The target is a DUF596 domain-containing protein from Neisseriaceae, possibly one domain of a longer chain. Its site is a helix bearing acidic and hydrophobic side chains, together with the neighbouring loops.

Target sequence: MRKLNNHDVHKRYQDRLEEDVEFTINYELPLSCLWSTIKDFSSDFEEKTEAFFILFKELLRRGHLKLQRDGQIIGHTPEEWEQIFREVWPEYEIEPNPLPGYAPFDIGMWLTVEAPAYAVWIDPEDGSEYWAG

The starting binder is an antibody Fv, numbered sequentially along each chain: VH: EVQLVQSGAEVKKPGASVKVSCKASGYTLTGRLIHWVRQAPGQGLEWIGYINAKDGDTTYRRKFQGRVTMTADTSTSTVYMELSSLRSEDTAVYYCARWDVTTGFLVLAYWGQGTLVTVSS VL: DVQVTQSPSSLSASVGDRVTITCRSSQSSDDDDVRTPISWYLHKPGKAPQLLIYEASNRASGVPDRFSGSGSGTDFTLTISSLQPEDFATYYCQQRDNLTYTFGQGTKVEIK

In silico complex, binder last:
């Protein structure tokens, strides 16, 4: 059971959440770069995954981030989006035992090409959209 | 092919408990929500709750809070729903179901075959 | 909790008839940021429920085009344009609220 570890991650990540929110908004990053933003929080894949979803949900709750699929913005709640991503989330950060001669597939690549949806940033002043992909 | 296979019919007396199983075939339950829905004779479908099969997190409809317990065994790709303090009103067909996340529309696309639970004296 | 009410509770119809079933939710979906969370299911005795329509108007895979869904806000409709013998069943609308579901009480469509 990992619930106690998740509560600990929530507490520890809170210290940097506001900084990471501001950084990602200011650079209007794609989802793969949201992962890159939180990678130094921990060496543990499960802890990084929790940090990613804390940041992800907060950006959605604040209205700075929306998600699109096939050119259509989709209005799921932050908790719905989190569950959609978790149900198809990779089991590992970097593919173990890649085919000889091939670079291993990683979660940054997954967020770029296999994610359920992709980032659209909303300007708070005029509502304009930036489709970060 | 995705399938959810449920345990067989049960006959119980009032005040007893029943535990229904739901086994995934053709995929793993990791990271998946499994929902439970029932239909009493002559009544409509009634959502009971869900379990996250990876970490055991559950949410129950308020009506069932305190009487329902859902658990998961990822090693056998099986979830369980236990309903306690049974009454005649709990006589129903119980279904497990899950959504098809490939569409992104959060709809219950895959259903088990149903388990009839009869509560009678 | 979200409440979903169907009308009528039952109806009798003949093969070839046009059938309309309505669904009313206590929760509006007028917010541009929220997808329409209404689905329709068909249920026959002894069978698992079958998804017909999702997101108010999209037919599920393999569902005949005589089934259509429409509506917005709090009011939604399932239409069967020409009733077939296999369509005699109970129909449910379902509203999603976050990760939870609420079904309507059902509409039984019976042969006249």
């Amino acid at each position: 059971m990992r619930k106690l570890n998740n509560h600990d991650v929530h507490k520890r990540y809170q210290d940097r959440l506001e900084e990471d929110v501001e950084f990602t908004i200011n650079y209007e990053l794609p989802l793969s770069c949201l992962w890159s933003t939180i990678k130094d929080f921990s060496s543990d894949f499960e802890e990084k995954t929790e940090a990613f979803f804390i940041l992800f949900k907060e950006l959605l709750r604040r209205g700075h981030l929306k998600l699109q699929r096939d050119g259509q913005i989709i209005g799921h709640t932050p908790e719905e989006w989190e569950q959609i991503f978790r149900e198809v989330w990779p089991e590992y950060e970097i593919e173990p035992n890649p085919l000889p001669g091939y670079a291993p597939f990683d979660i940054g690549m997954w967020l770029t090409v296999e994610a359920p949806a992709y980032a659209v940033w909303i300007d708070p002043e005029d509502g304009s959209e930036y489709w970060a992909g | 092919e995705v399938q959810l296979v449920q345990s067989g019919a049960e006959v119980k007396k009032p005040g007893a408990s029943v535990k229904v199983s739901c086994k995934a075939s053709g995929y793993t339950l990791t990271g998946r929500l499994i929902h439970w829905v029932r239909q009493a004779p002559g009544q409509g479908l009634e959502w009971i709750g869900y379990i996250n099969a990876k970490d055991g997190d559950t949410t129950y409809r308020r009506k069932f809070q305190g009487r329902v317990t859902m658990t998961a065994d990822t090693s056998t790709s099986t979830v369980y729903m236990e309903l306690s303090s049974l009454r005649s009103e709990d006589t129903a067909v119980y279904y497990c179901a899950r959504w098809d996340v490939t569409t992104g529309f959060l709809v219950l696309a895959y259903w088990g075959q149903g388990t009839l639970v009869t509560v009678s004296s | 909790d979200v409440q979903v009410t169907q009308s009528p509770s039952s109806l009798s119809a003949s093969v070839g008839d046009r059938v309309t079933i309505t669904c009313r939710s206590s929760q509006s979906s007028d917010d541009d940021d929220v997808r329409t969370p209404i689905s329709w299911y068909l249920h026959k005795p002894g069978k698992a429920p079958q998804l017909l329509i999702y997101e108010a108007s999209n037919r599920a895979s393999g569902v005949p085009d005589r089934f259509s869904g429409s509506g917005s806000g709090t009011d939604f409709t399932l239409t069967i344009s020409s009733l077939q013998p296999e369509d005699f069943a109970t129909y449910y609308c379902q509203q999603r609220d976050n990760l939870t579901y609420t079904f309507g009480q059902g509409t039984k469509v019976e042969i006249k």

Every structure and outcome here is computed, with nothing measured in a lab. In the starting model, heavy-chain R32, L33, W99 and V101 gather around target E87, while light-chain R96 pairs with target E80.

Suppose your budget covers only variants predicted to improve binding. Does heavy-chain W99->R qualify? It doesn't; predicted binding falls sharply. This CDR-H3 tryptophan rests against target Q83 and E87 and hydrogen-bonds to the latter. Arginine might seem a natural partner for glutamate, but the variant cannot be placed reliably, suggesting that charge is no substitute for the ring.

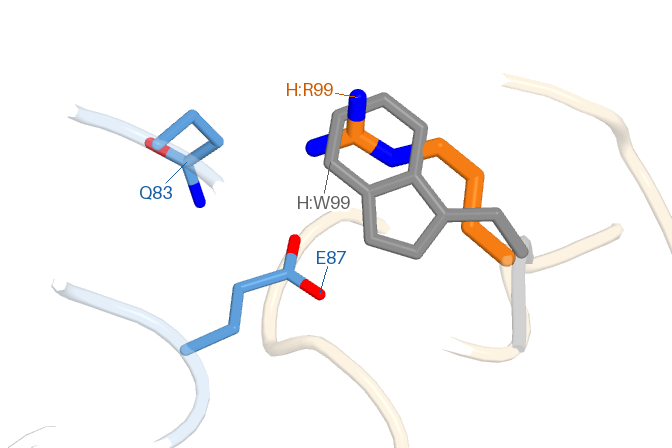
Heavy-chain W99->R is overlaid on the parent pose, with the old side chain gray, the new one orange and target Q83 and E87 blue. Only one of the repeated predictions is pictured each time, with dashes for its possible hydrogen bonds; a bond that most other predictions lack is treated as absent in the text.

Is heavy-chain R32->P/D57->G expected to increase affinity? No; a large decrease is expected. Heavy-chain R32 in CDR-H1 lies against target E87, and heavy-chain D57 in CDR-H2 forms a salt bridge with target K3. The variant has no dependable pose. Both swaps remove a contacting side chain and alter backbone flexibility, so either could be responsible.

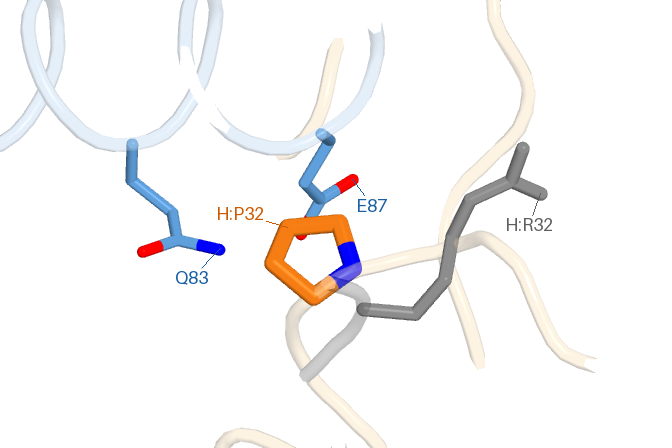
Heavy-chain R32->P is laid onto the parent pose beside target Q83 and E87.

Would heavy-chain D55->Y count as affinity-maturing in the model? No, it greatly erodes predicted affinity. This CDR-H2 aspartate has no stable contact with the target and the variant's placement is uncertain, so the contacts leave the loss unexplained.

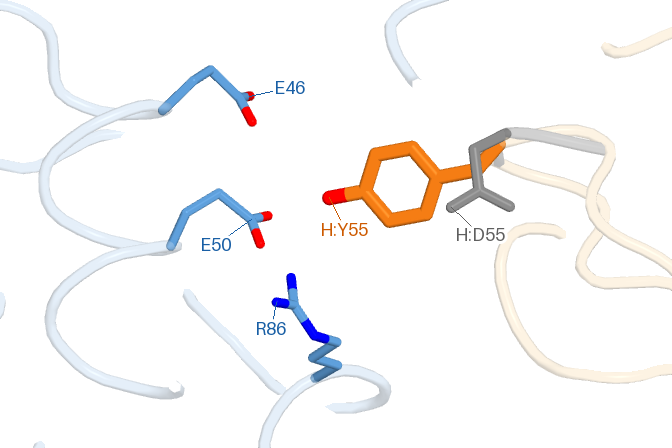
Heavy-chain D55->Y is overlaid on the parent pose with target E46, E50 and R86.

Would you estimate that heavy-chain G104->I improves, impairs or maintains binding? It is predicted to improve it, and the variant becomes the parent sequence. The glycine's backbone in CDR-H3 hydrogen-bonds to target H76, whereas the isoleucine holds no consistent contact in this model.

Elsewhere, heavy-chain Y27 gains a hydrogen bond to target E87 and heavy-chain W99 reaches target I84. Against that, heavy-chain T102 loses its bond to target R69, and heavy-chain K54 approaches the like-charged target R86. Replacing a flexible glycine may reseat the loop.

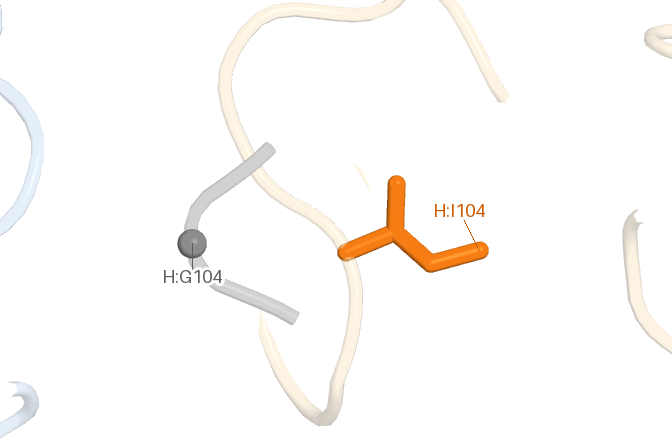
Heavy-chain G104->I is shown with the old binder laid onto the new pose and no target residue near enough to draw.

Tighter or looser predicted binding after heavy-chain R32->Y/W99->R? Much looser. Heavy-chain R32 hydrogen-bonds to the backbone of target E87, while heavy-chain W99 covers target Q83, I84 and E87. No trustworthy pose emerges without them. The tryptophan swap already failed alone, so this round says little about the tyrosine.

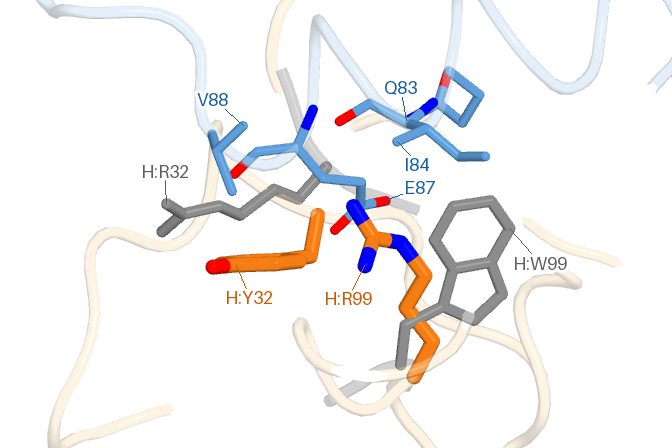
Heavy-chain R32->Y/W99->R is set on the parent pose near target Q83, I84, E87 and V88.

True or false: light-chain V34->I would cost some predicted binding? False; modelled binding is about the same, and the parent sequence stays. Neither side chain at this CDR-L1 position steadily engages the target, so an extra carbon plausibly matters little. Heavy-chain K54 gains a salt bridge with target E46, without evident benefit.

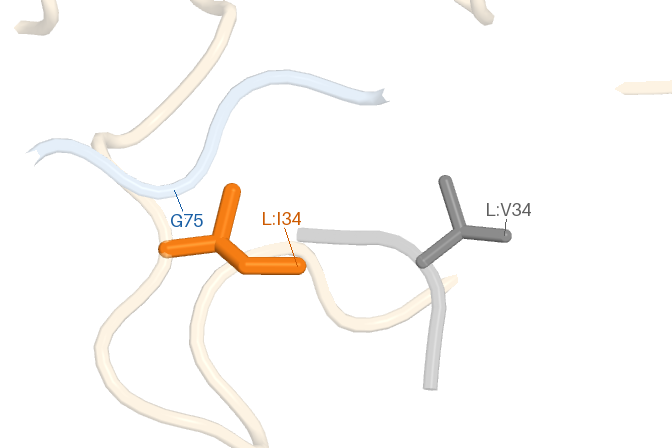
Light-chain V34->I appears near target G75, with the old binder laid onto the new pose.

If only predicted gains earn a place, does heavy-chain V101->F qualify? It doesn't; predicted binding is flat, and the swap is dropped. The CDR-H3 valine sits against target E87, while the larger ring merely grazes target E87 and V88. Light-chain D33 gains a salt bridge to target K66 and light-chain R96 settles against target E80, but heavy-chain Y27 loses its bond to target E87. These shifts may cancel.

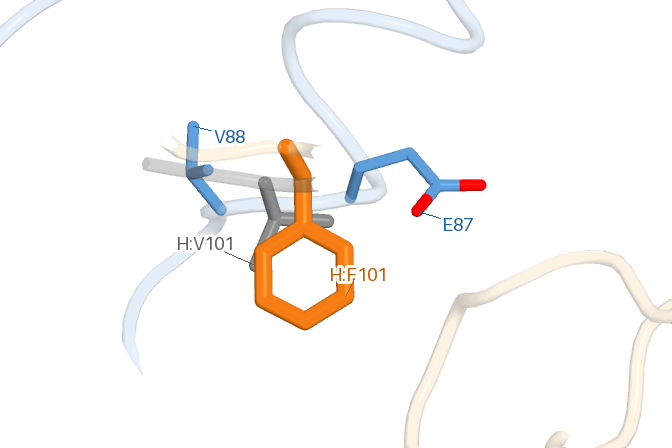
Heavy-chain V101->F is shown beside target E87 and V88.

Is heavy-chain F105->Y/light-chain V34->I expected to increase affinity? Yes, an increase is expected, and both swaps join the parent sequence. The CDR-H3 phenylalanine contacts target I84 and V88 on the helix, whereas the tyrosine lies against target I74 in the loop. Light-chain I34 just brushes target G75.

Heavy-chain V101 now meets target V88, and heavy-chain K54 and T102 regain their links to target E46 and R69. Heavy-chain W99 and L106 let go of target I84 and H76, respectively. Since the light-chain swap was neutral alone, the tyrosine probably drives the gain, perhaps because its hydroxyl favors a less greasy setting, though the two swaps may cooperate.

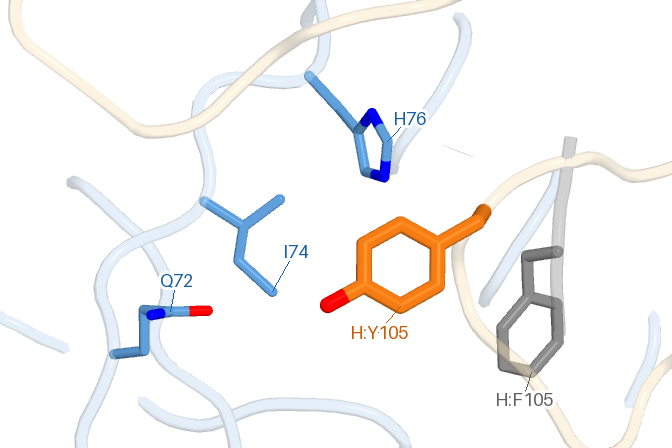
Heavy-chain F105->Y appears with target Q72, I74 and H76, with the old binder laid onto the new pose.

Would heavy-chain L33->P/light-chain L99->H be predicted to mature affinity? No, computed affinity erodes severely, leaving no settled pose. Both leucines touch target Q83. The one in CDR-H1 also makes a backbone hydrogen bond to target E87, and the one in CDR-L3 contacts target E80. Proline lacks a backbone NH and histidine is more polar than leucine, so either could disrupt this patch.

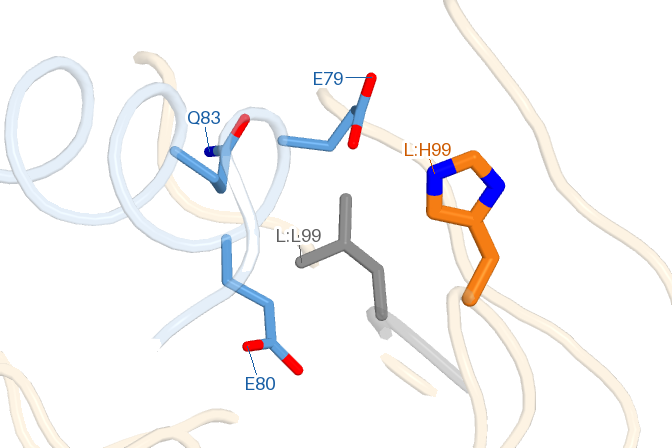
Light-chain L99->H is overlaid on the parent pose by target E79, E80 and Q83.

Is heavy-chain D55->S/W99->Y likely to improve, impair or maintain binding? The prediction is an improvement, and both swaps enter the parent sequence. The serine, like the aspartate, has no lasting target contact. The tyrosine keeps an aromatic ring against target E87 but gives up target Q83, while light-chain R35 gains contact with target H76 and a salt bridge to target E80. A smaller ring or one less negative charge may suit this acidic surface, but the round cannot separate them.

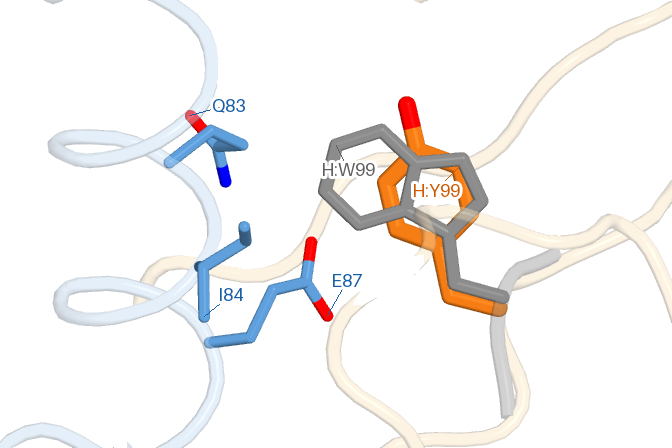
Heavy-chain W99->Y is shown with target Q83, I84 and E87.

Is modelled binding tighter or looser after heavy-chain R32->Y/T102->Q? Far looser, with no reliable placement. Heavy-chain R32 leans on target E87 and bonds to its backbone, whereas heavy-chain T102 in CDR-H3 only skims target R69. Losing the arginine looks the likelier cause, though it is not tested alone.

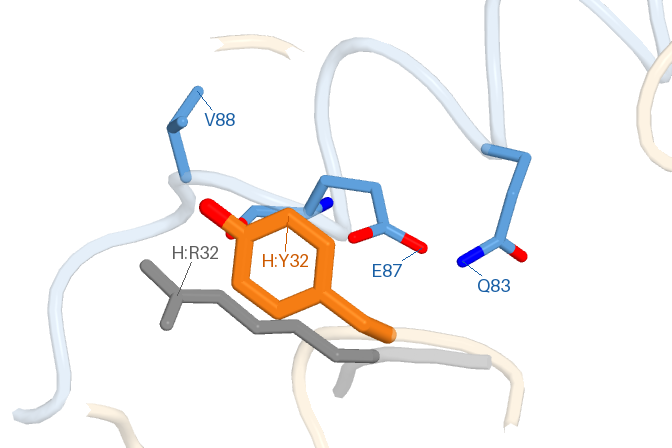
Heavy-chain R32->Y is laid onto the parent pose near target Q83, E87 and V88.

True or false: heavy-chain S55->R/Y99->G would cost predicted binding? True; much is lost, and the model cannot settle on a pose. Glycine removes the ring lying against target E87, while arginine adds bulk where serine had no steady partner. Either could hurt.

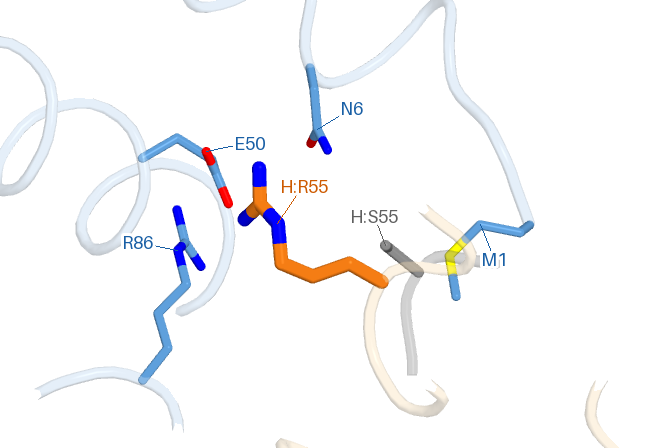
Heavy-chain S55->R is set on the parent pose with target M1, N6, E50 and R86.

On a budget reserved for predicted improvements, does heavy-chain I104->G/Y105->F qualify? It doesn't; predicted binding drops steeply. In the current parent sequence, heavy-chain I104 nestles among target R69, I74, W81, I84 and P116, with its backbone bonded to target H76. Heavy-chain Y105 lies against target I74 and H76. Restoring both starting residues leaves no convincing pose, possibly because it empties that largely hydrophobic pocket.

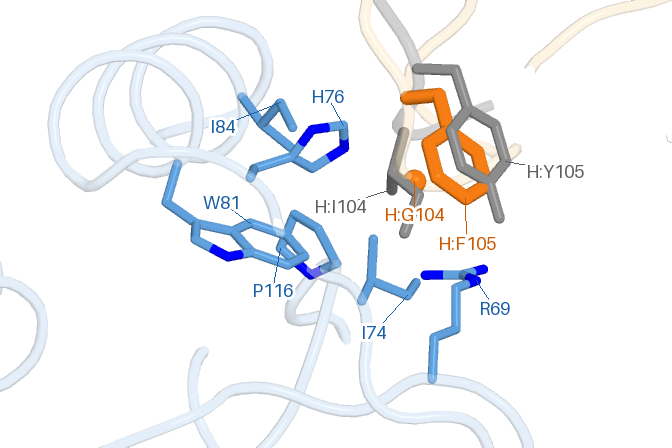
Heavy-chain I104->G/Y105->F is shown among target R69, I74, H76, W81, I84 and P116.

Is heavy-chain I104->G alone expected to increase affinity? No; a large decrease is expected. Even with heavy-chain Y105 retained, the binder's position becomes uncertain. This round isolates the isoleucine and suggests that the interface now depends on its filling the pocket, which glycine cannot do.

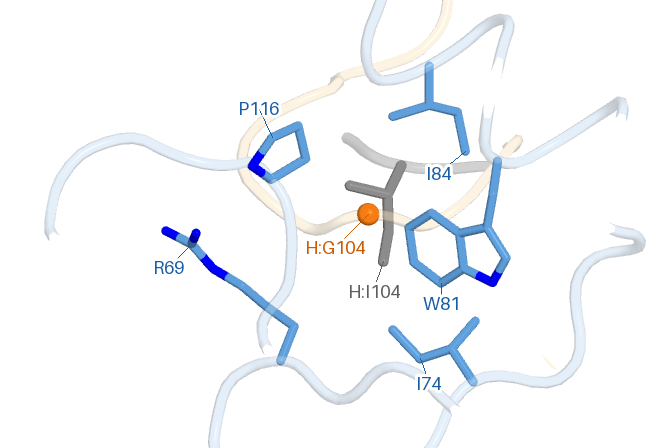
Heavy-chain I104->G is shown among target R69, I74, W81, I84 and P116.

Would heavy-chain I104->Y/light-chain D31->S be affinity-maturing in the model? No, predicted affinity erodes badly, and no clear pose remains. Light-chain D31 in CDR-L1 has no regular target contact, so suspicion falls on the tyrosine, which may be too large or polar for the isoleucine's pocket. The paired swaps leave that unproven.

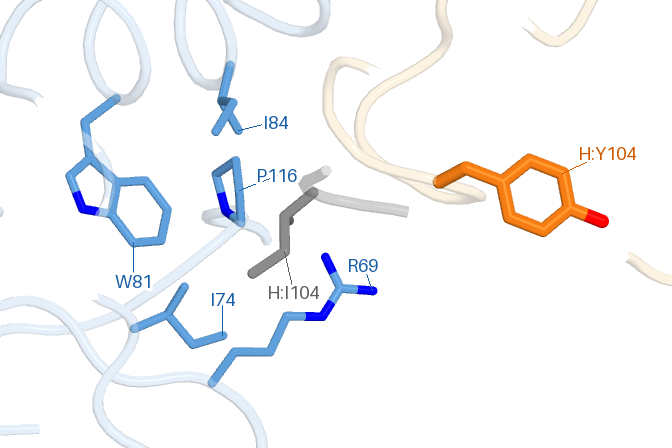
Heavy-chain I104->Y is overlaid on the parent pose among target R69, I74, W81, I84 and P116.

The best design carries heavy-chain D55->S/W99->Y/G104->I/F105->Y and light-chain V34->I. It is predicted to bind far better than the start, with moderate confidence in the modelled interface.

Final sequence: VH: EVQLVQSGAEVKKPGASVKVSCKASGYTLTGRLIHWVRQAPGQGLEWIGYINAKSGDTTYRRKFQGRVTMTADTSTSTVYMELSSLRSEDTAVYYCARYDVTTIYLVLAYWGQGTLVTVSS VL: DVQVTQSPSSLSASVGDRVTITCRSSQSSDDDDIRTPISWYLHKPGKAPQLLIYEASNRASGVPDRFSGSGSGTDFTLTISSLQPEDFATYYCQQRDNLTYTFGQGTKVEIK

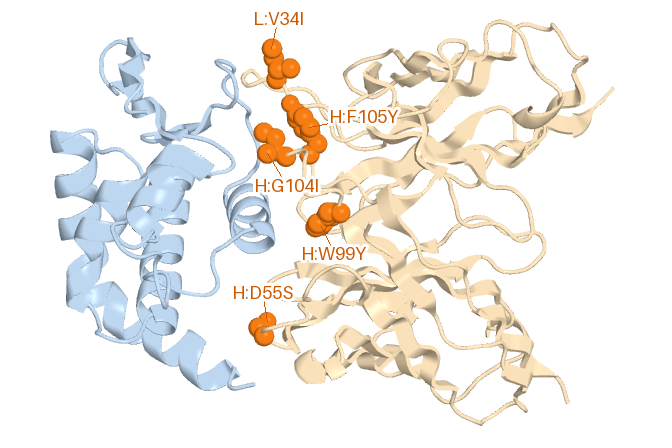
The final complex shows the target in pale blue, the binder in pale orange and the changed side chains as orange spheres.

What, then, does this target want? The predictions favor a branched hydrophobic side chain at heavy-chain 104, in the pocket around target I74, W81 and I84, with tyrosine beside it at heavy-chain 105. Around target E87, they favor an aromatic ring at heavy-chain 99, supported by heavy-chain R32 and L33. Light-chain L99 covers target E80 and Q83, and a small residue seems to suit heavy-chain 55. Complementary charges complete the interface: light-chain R35 and R96 meet target E80, light-chain D33 meets target K66, and heavy-chain K54 meets target E46.

On the heavy chain, single swaps argue against arginine at 99, tyrosine at 55 and glycine at 104. Paired swaps warn more tentatively against proline in CDR-H1, tyrosine at heavy-chain 32 or 104, and histidine at light-chain 99.